Mutations in an antibody Fv designed against an HPr family phosphocarrier protein

The target was an HPr family phosphocarrier protein: MLETTAVITLDTIQRVKNFVEVVTKYDEEITIKSHRYEVNAKSIMAIFSLNLLEPINVCLYCDDSSVVKRFVDDMKGFEKI

The starting Fv, numbered sequentially along each chain, was: VH: EVQLQQSGTVLARPGASVKMSCKASGYTLIDQNIHWVKQRPGQGLEWIGTISPELDQTSYNQKFKGKAKLTAVTSASTAYMEVSSLTNEDSAVYYCTRRGDNDRIGFAYWGQGTSVTVSS VL: DVLMTQTPLSLPVSLGDQASISCRSSQSLVRPSGNTPLEWYLQKPGQSPKLLIYKVSNRASGVPDRFSGSGSGTDFTLKISRVEAEDLGVYYCFQSRYAPTFGGGTKLEIK

All structures and binding effects here were predicted, and none was measured in an experiment.

The first step changed VH Asp103 to Pro. In CDR-H3, the aspartate had rested against target Cys62 and Asp63 and hydrogen-bonded to the backbone of Asp63 and Asp64. For predicted binding, the mutation was harmful. No reliable pose emerged, possibly because proline cannot make those side-chain bonds and constrains the loop.

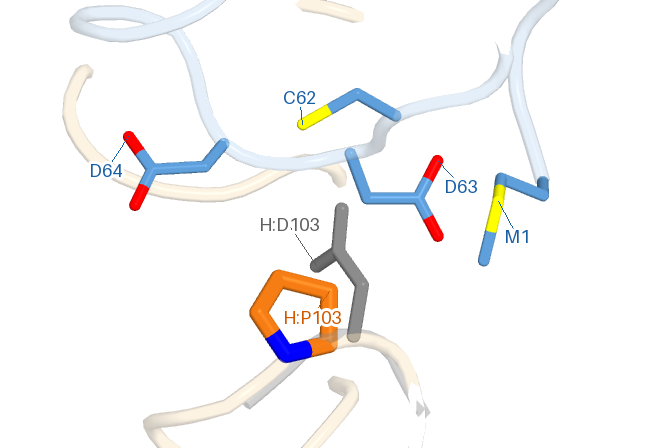
VH Asp103 to Pro, with the old side chain gray, the new one orange, and target Met1, Cys62, Asp63 and Asp64 blue. Each close-up shows one of several predicted models, with close polar atoms joined by dashes; the text goes by what most predictions agree on, which may be fewer bonds.

Next, VH Glu54 in CDR-H2, which touched target Ser65 and formed a salt bridge with Lys69, became Asp. The variant's modelled binding resembled that of the current lead, still the starting design, and it was not kept. The shorter acid preserved the salt bridge and the Ser65 contact, which probably explained the similarity.

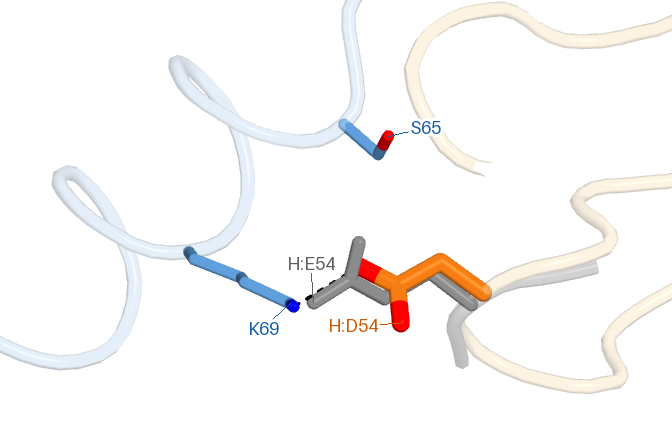
VH Glu54 to Asp beside target Ser65 and Lys69.

VH Ile30 to Thr altered a CDR-H1 residue whose backbone hydrogen-bonded to target Ser65. Under this mutation, computed binding was worse. The variant could not be placed with confidence, and a backbone contact alone did not explain why.

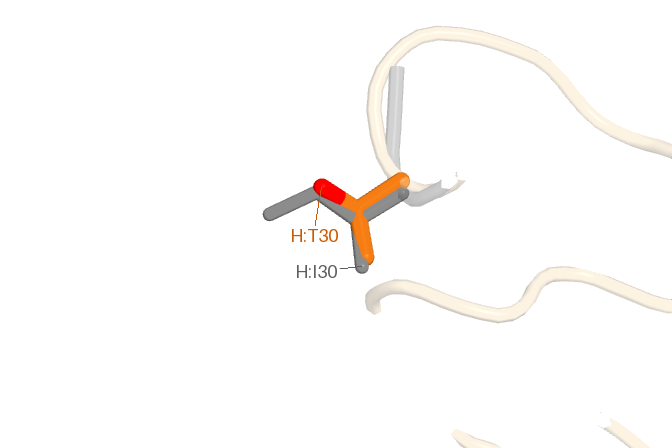
VH Ile30 to Thr, with no target residue near enough to draw.

VH Gln32, which only grazed target Asp63, Asp64 and Ser65, was changed to Glu. Afterwards, the Fv was predicted to hold the target far more loosely than the current lead did. Its pose was uncertain, and the added negative charge was probably repelled by the two aspartates.

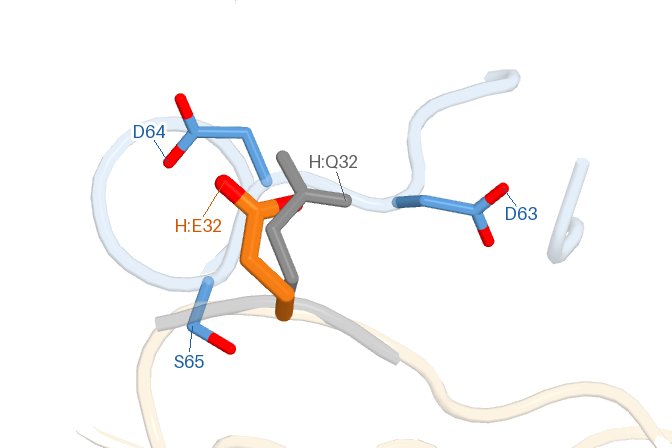
VH Gln32 to Glu, overlaid on the earlier pose, with target Asp63, Asp64 and Ser65.

VH Glu54 to Phe replaced the acid lying against target Ser65 and Lys69 with an aromatic ring. On this prediction, the mutation would make binding weaker. No dependable complex resulted, plausibly because phenylalanine cannot form the salt bridge that both Glu and Asp had made.

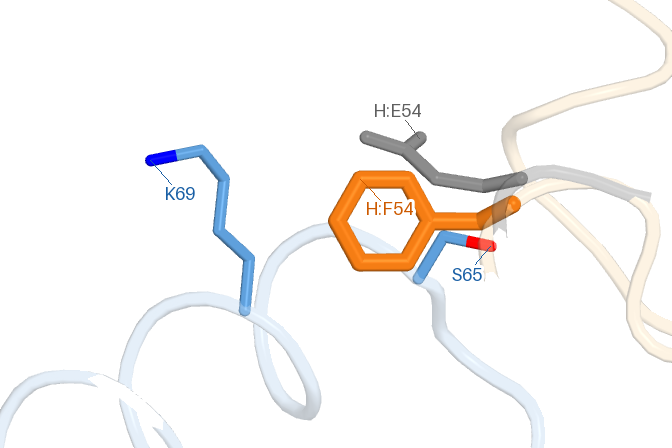
VH Glu54 to Phe beside target Ser65 and Lys69.

In CDR-L1, VL Asn35, a hydrogen-bond partner of target Glu29, became Ile. With the Fv so modified, its expected affinity fell sharply. The binding geometry was unresolved, but a nonpolar side chain would likely have deprived the carboxylate of a donor.

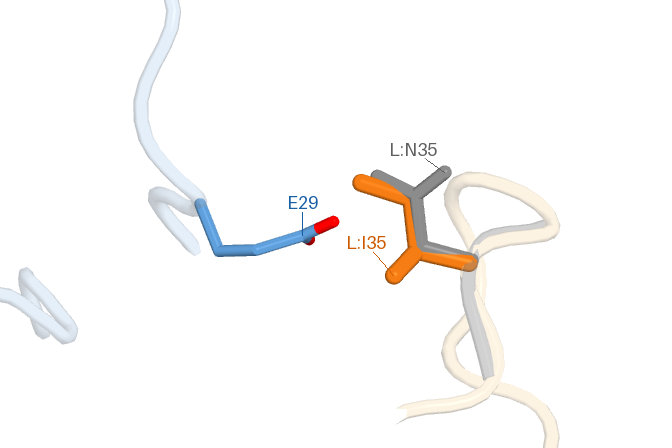
VL Asn35 to Ile, overlaid on the earlier pose, with target Glu29.

One step combined VH His35 to Val, Glu54 to Ser, Leu55 to Phe and Arg99 to Ile. On the target, the histidine had hydrogen-bonded to Asp63, the glutamate had paired with Lys69, the leucine had touched Val68, and the arginine had touched Met1 and paired with Asp63. For predicted binding, the set was very harmful. It gave no trustworthy pose. Removing several partners of charged residues was a likely cause, though no single mutation could be blamed.

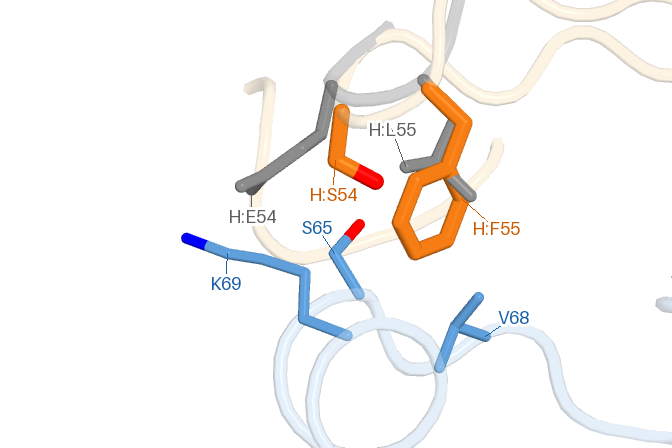
VH Leu55 to Phe and Glu54 to Ser, overlaid on the earlier pose, with target Ser65, Val68 and Lys69.

Another joined VH Asp31 to Lys, Thr50 to Arg and Glu54 to Tyr with VL Pro32 to Arg. The VH residues had contacted target Ser65, Leu2 and Lys69, while the proline lay against target Thr31, Glu38, Val39 and Asn40. Modelled binding trailed that of the current lead by a wide margin. No clear pose was found. The larger side chains may have crowded the interface, but their effects were not separated.

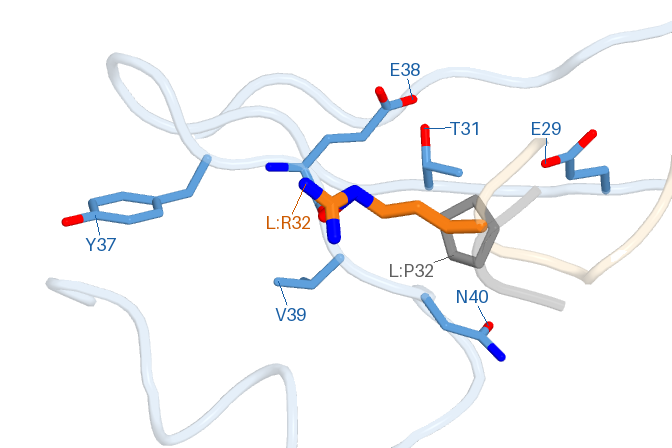
VL Pro32 to Arg among target Thr31, Glu38, Val39 and Asn40.

VH Asn33 to Arg replaced a residue that touched target Leu2 and hydrogen-bonded to Asp63 through both backbone and side chain. Under this mutation, computed binding was worse. The placement was unreliable, perhaps because arginine was too bulky here despite its complementary charge.

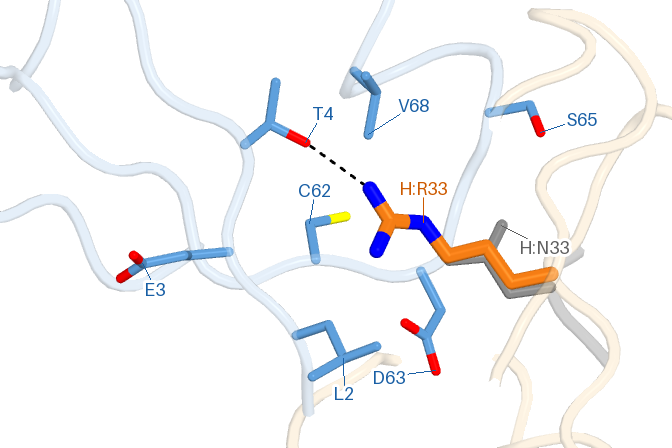
VH Asn33 to Arg near target Leu2, Cys62, Asp63 and Ser65.

VH Ile30 to Thr, Gln32 to Arg, Asn102 to Asp and Phe107 to Leu were then made together. The isoleucine's backbone had bonded to target Ser65, the glutamine had skimmed the same loop, and the two CDR-H3 residues had no steady target contact. After these mutations, the Fv was predicted to hold on more tightly, and it became the current lead.

VH Arg32 now formed a salt bridge with target Asp64, VH Thr30 kept the backbone bond, and VH Asp102 and Leu107 made no lasting contact. Elsewhere, VH Ser59 reached target Leu2, while VH Arg99 lost its salt bridge to target Asp63 and VH Asp103 its bond to the target's Asp64 backbone. The new charge pair was a plausible source of the gain, but this step did not isolate it.

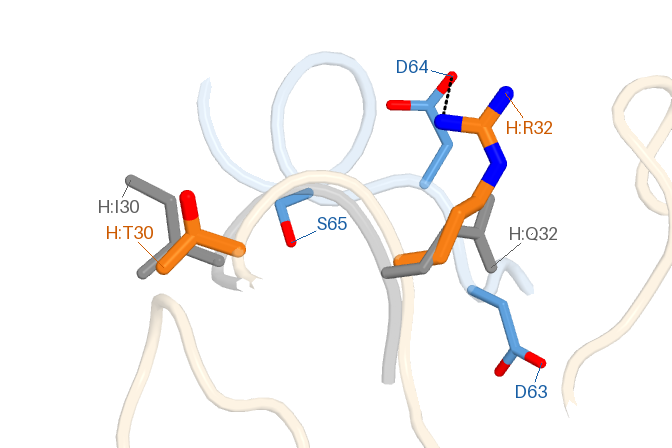
VH Gln32 to Arg and Ile30 to Thr with target Asp63, Asp64 and Ser65.

VH Glu54 to Asp was repeated in this background, where the glutamate still met target Ser65 and Lys69. On this prediction, the mutation would make binding stronger, and it was carried forward. The aspartate kept the salt bridge and added a hydrogen bond to target Ser65, although that bond did not persist in later models. Since the same mutation had earlier made little difference, its value apparently depended on the surrounding sequence.

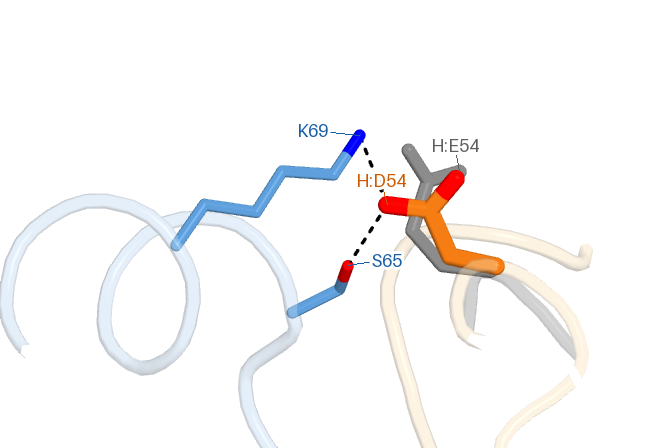
VH Glu54 to Asp with target Ser65 and Lys69.

VL Arg31, which lay against target Glu29 and Tyr61, became Phe. With this modification, expected affinity rose greatly, and the variant became the current lead. The ring kept both contacts and added target Thr31, suggesting that this patch suited aromatic packing better than a flexible positive side chain. Meanwhile, VH Asn33 picked up contact with target Leu2, and VH Asp103 lost contact with target Cys62.

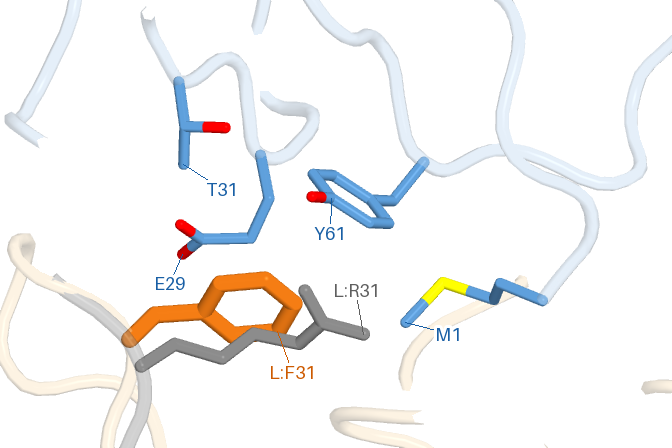
VL Arg31 to Phe among target Met1, Glu29, Thr31 and Tyr61.

VH Asn33 to Ser shortened the residue touching target Leu2 and bonded to Asp63. For predicted binding, this was essentially inconsequential, and Asn was retained. Serine lost the Leu2 contact and the side-chain bond, but still lay against Asp63 with the backbone bond intact. Together with the arginine result, this suggested that compact size mattered more than the amide.

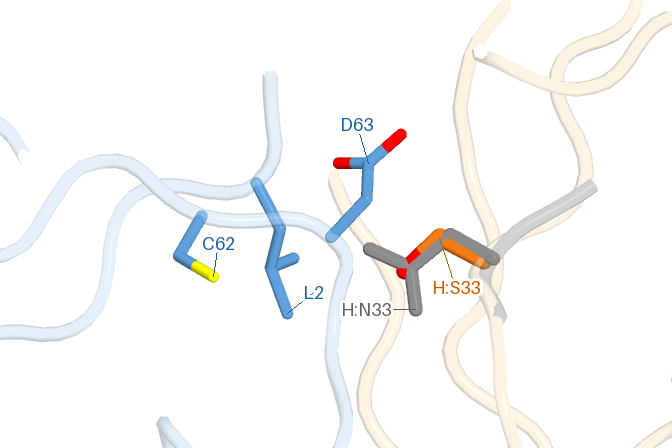
VH Asn33 to Ser near target Leu2, Cys62 and Asp63.

VH Arg32 to Gly removed the side chain paired with target Asp64. The variant's modelled binding trailed far behind that of the current lead. It had no well-defined pose. Like the earlier glutamate result, this fitted a preference for positive charge here, though glycine may also have loosened the loop.

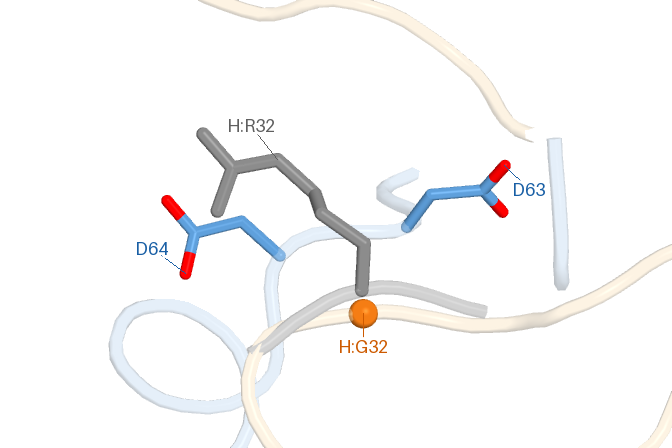
VH Arg32 to Gly, overlaid on the earlier pose, with target Asp63 and Asp64.

VL Ser33, hydrogen-bonded to target Glu29, was changed to Asp. Under this mutation, computed binding was worse. The aspartate sat close to Glu29, probably trading a hydrogen bond for repulsion between like charges. VH Asp103 also regained contact with target Cys62, and VH Asn33 lost contact with target Leu2.

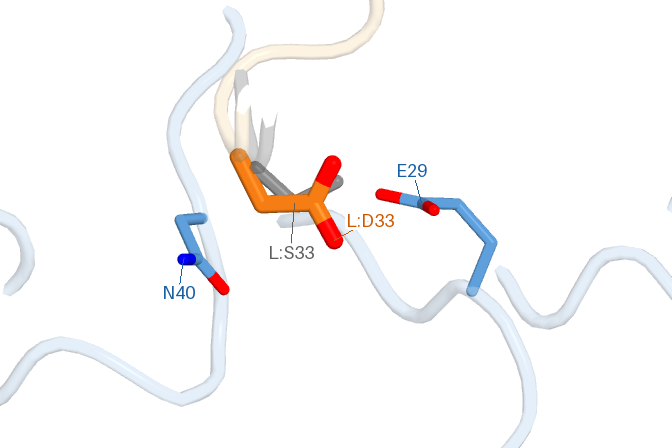
VL Ser33 to Asp beside target Glu29 and Asn40.

A further step restored starting residues through VH Thr30 to Ile, Asp54 to Glu and Asp102 to Asn, plus VL Phe31 to Arg. On the target, the threonine had contacted Ser65, the first aspartate Ser65 and Lys69, and the phenylalanine Glu29, Thr31 and Tyr61; VH Asp102 had no steady partner. Afterwards, the Fv was predicted to hold on much more loosely than the current lead did. No credible pose remained. Undoing VL Phe31 and VH Asp54, each previously helpful as a single mutation, probably contributed.

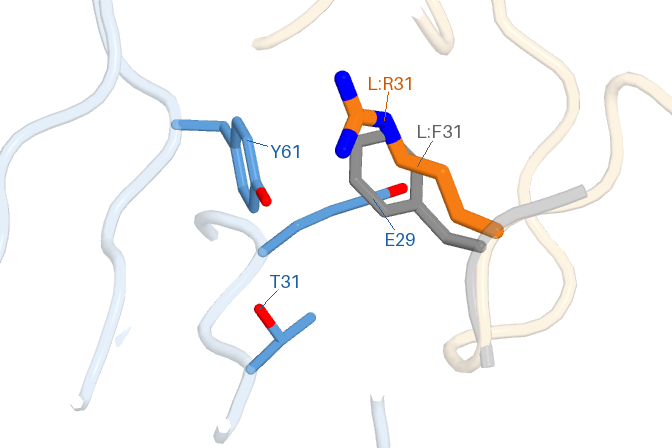
VL Phe31 to Arg with target Glu29, Thr31 and Tyr61.

VH His35 to Arg and Ser59 to Gly were combined with VL Pro32 to Lys and Ser33 to Asn. In that order, the old residues had bonded to target Asp63, brushed Leu2, rested on Thr31 and Glu38 through Asn40, and bonded to Glu29. On this prediction, the set would make binding far weaker. The complex was poorly defined. Disturbed packing and hydrogen bonding were plausible causes, with each mutation's share unknown.

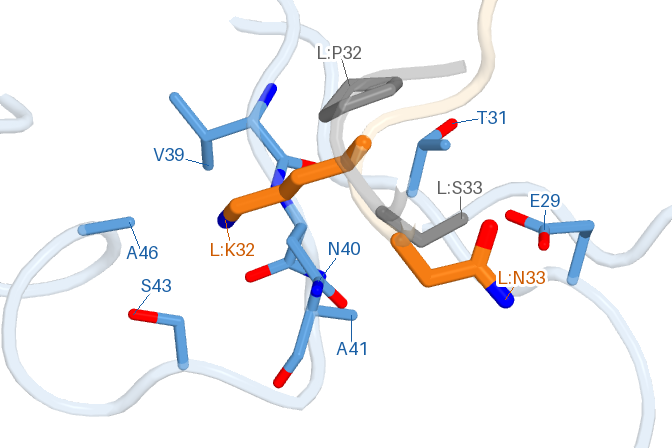
VL Pro32 to Lys and Ser33 to Asn, overlaid on the earlier pose, with target Glu29, Thr31, Val39 and Asn40.

In CDR-L3, VL Arg97, which formed a salt bridge with target Glu38, became Phe. With this modification, expected affinity fell steeply. The Fv could not be positioned reliably, presumably because a neutral ring could not replace the charge pair.

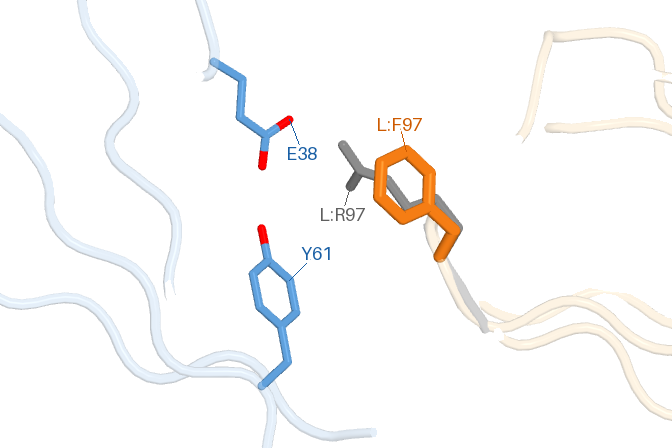
VL Arg97 to Phe, overlaid on the earlier pose, with target Glu38 and Tyr61.

The best design overall carried VH Thr30, Arg32, Asp54, Asp102 and Leu107 with VL Phe31. It had a confidently modelled interface and was predicted to bind far better than the starting Fv.

Its sequence was: VH: EVQLQQSGTVLARPGASVKMSCKASGYTLTDRNIHWVKQRPGQGLEWIGTISPDLDQTSYNQKFKGKAKLTAVTSASTAYMEVSSLTNEDSAVYYCTRRGDDDRIGLAYWGQGTSVTVSS VL: DVLMTQTPLSLPVSLGDQASISCRSSQSLVFPSGNTPLEWYLQKPGQSPKLLIYKVSNRASGVPDRFSGSGSGTDFTLKISRVEAEDLGVYYCFQSRYAPTFGGGTKLEIK

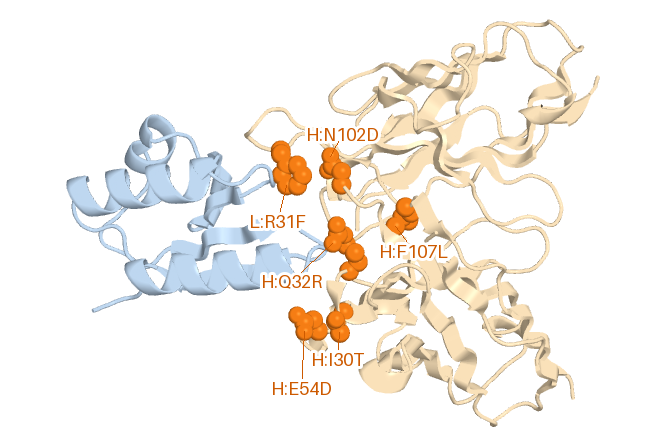
The final complex, with the target pale blue, the Fv pale orange, and side chains that differ from the start as orange spheres.

Overall, the predictions favored positive or hydrogen-bonding partners for the target's acidic loop: VH Arg32 at target Asp64, and VH His35, Arg99 and a compact Asn or Ser at VH 33 around target Asp63, with VH Asp103 bonding to the loop's backbone. At the adjoining helix, they favored an acid at VH 54 facing target Lys69, preferably Asp in the later background, with VH Leu55 against target Val68. On VL, they favored an aromatic ring at 31 against target Tyr61, Pro32 against the target's strands, the neutral donors Ser33 and Asn35 for target Glu29, and Arg97 for target Glu38. They disfavored acids at VH 32 or VL 33, glycine at VH 32, arginine at VH 33, proline at VH 103, and nonpolar replacements at VH 54, VL 35 or VL 97.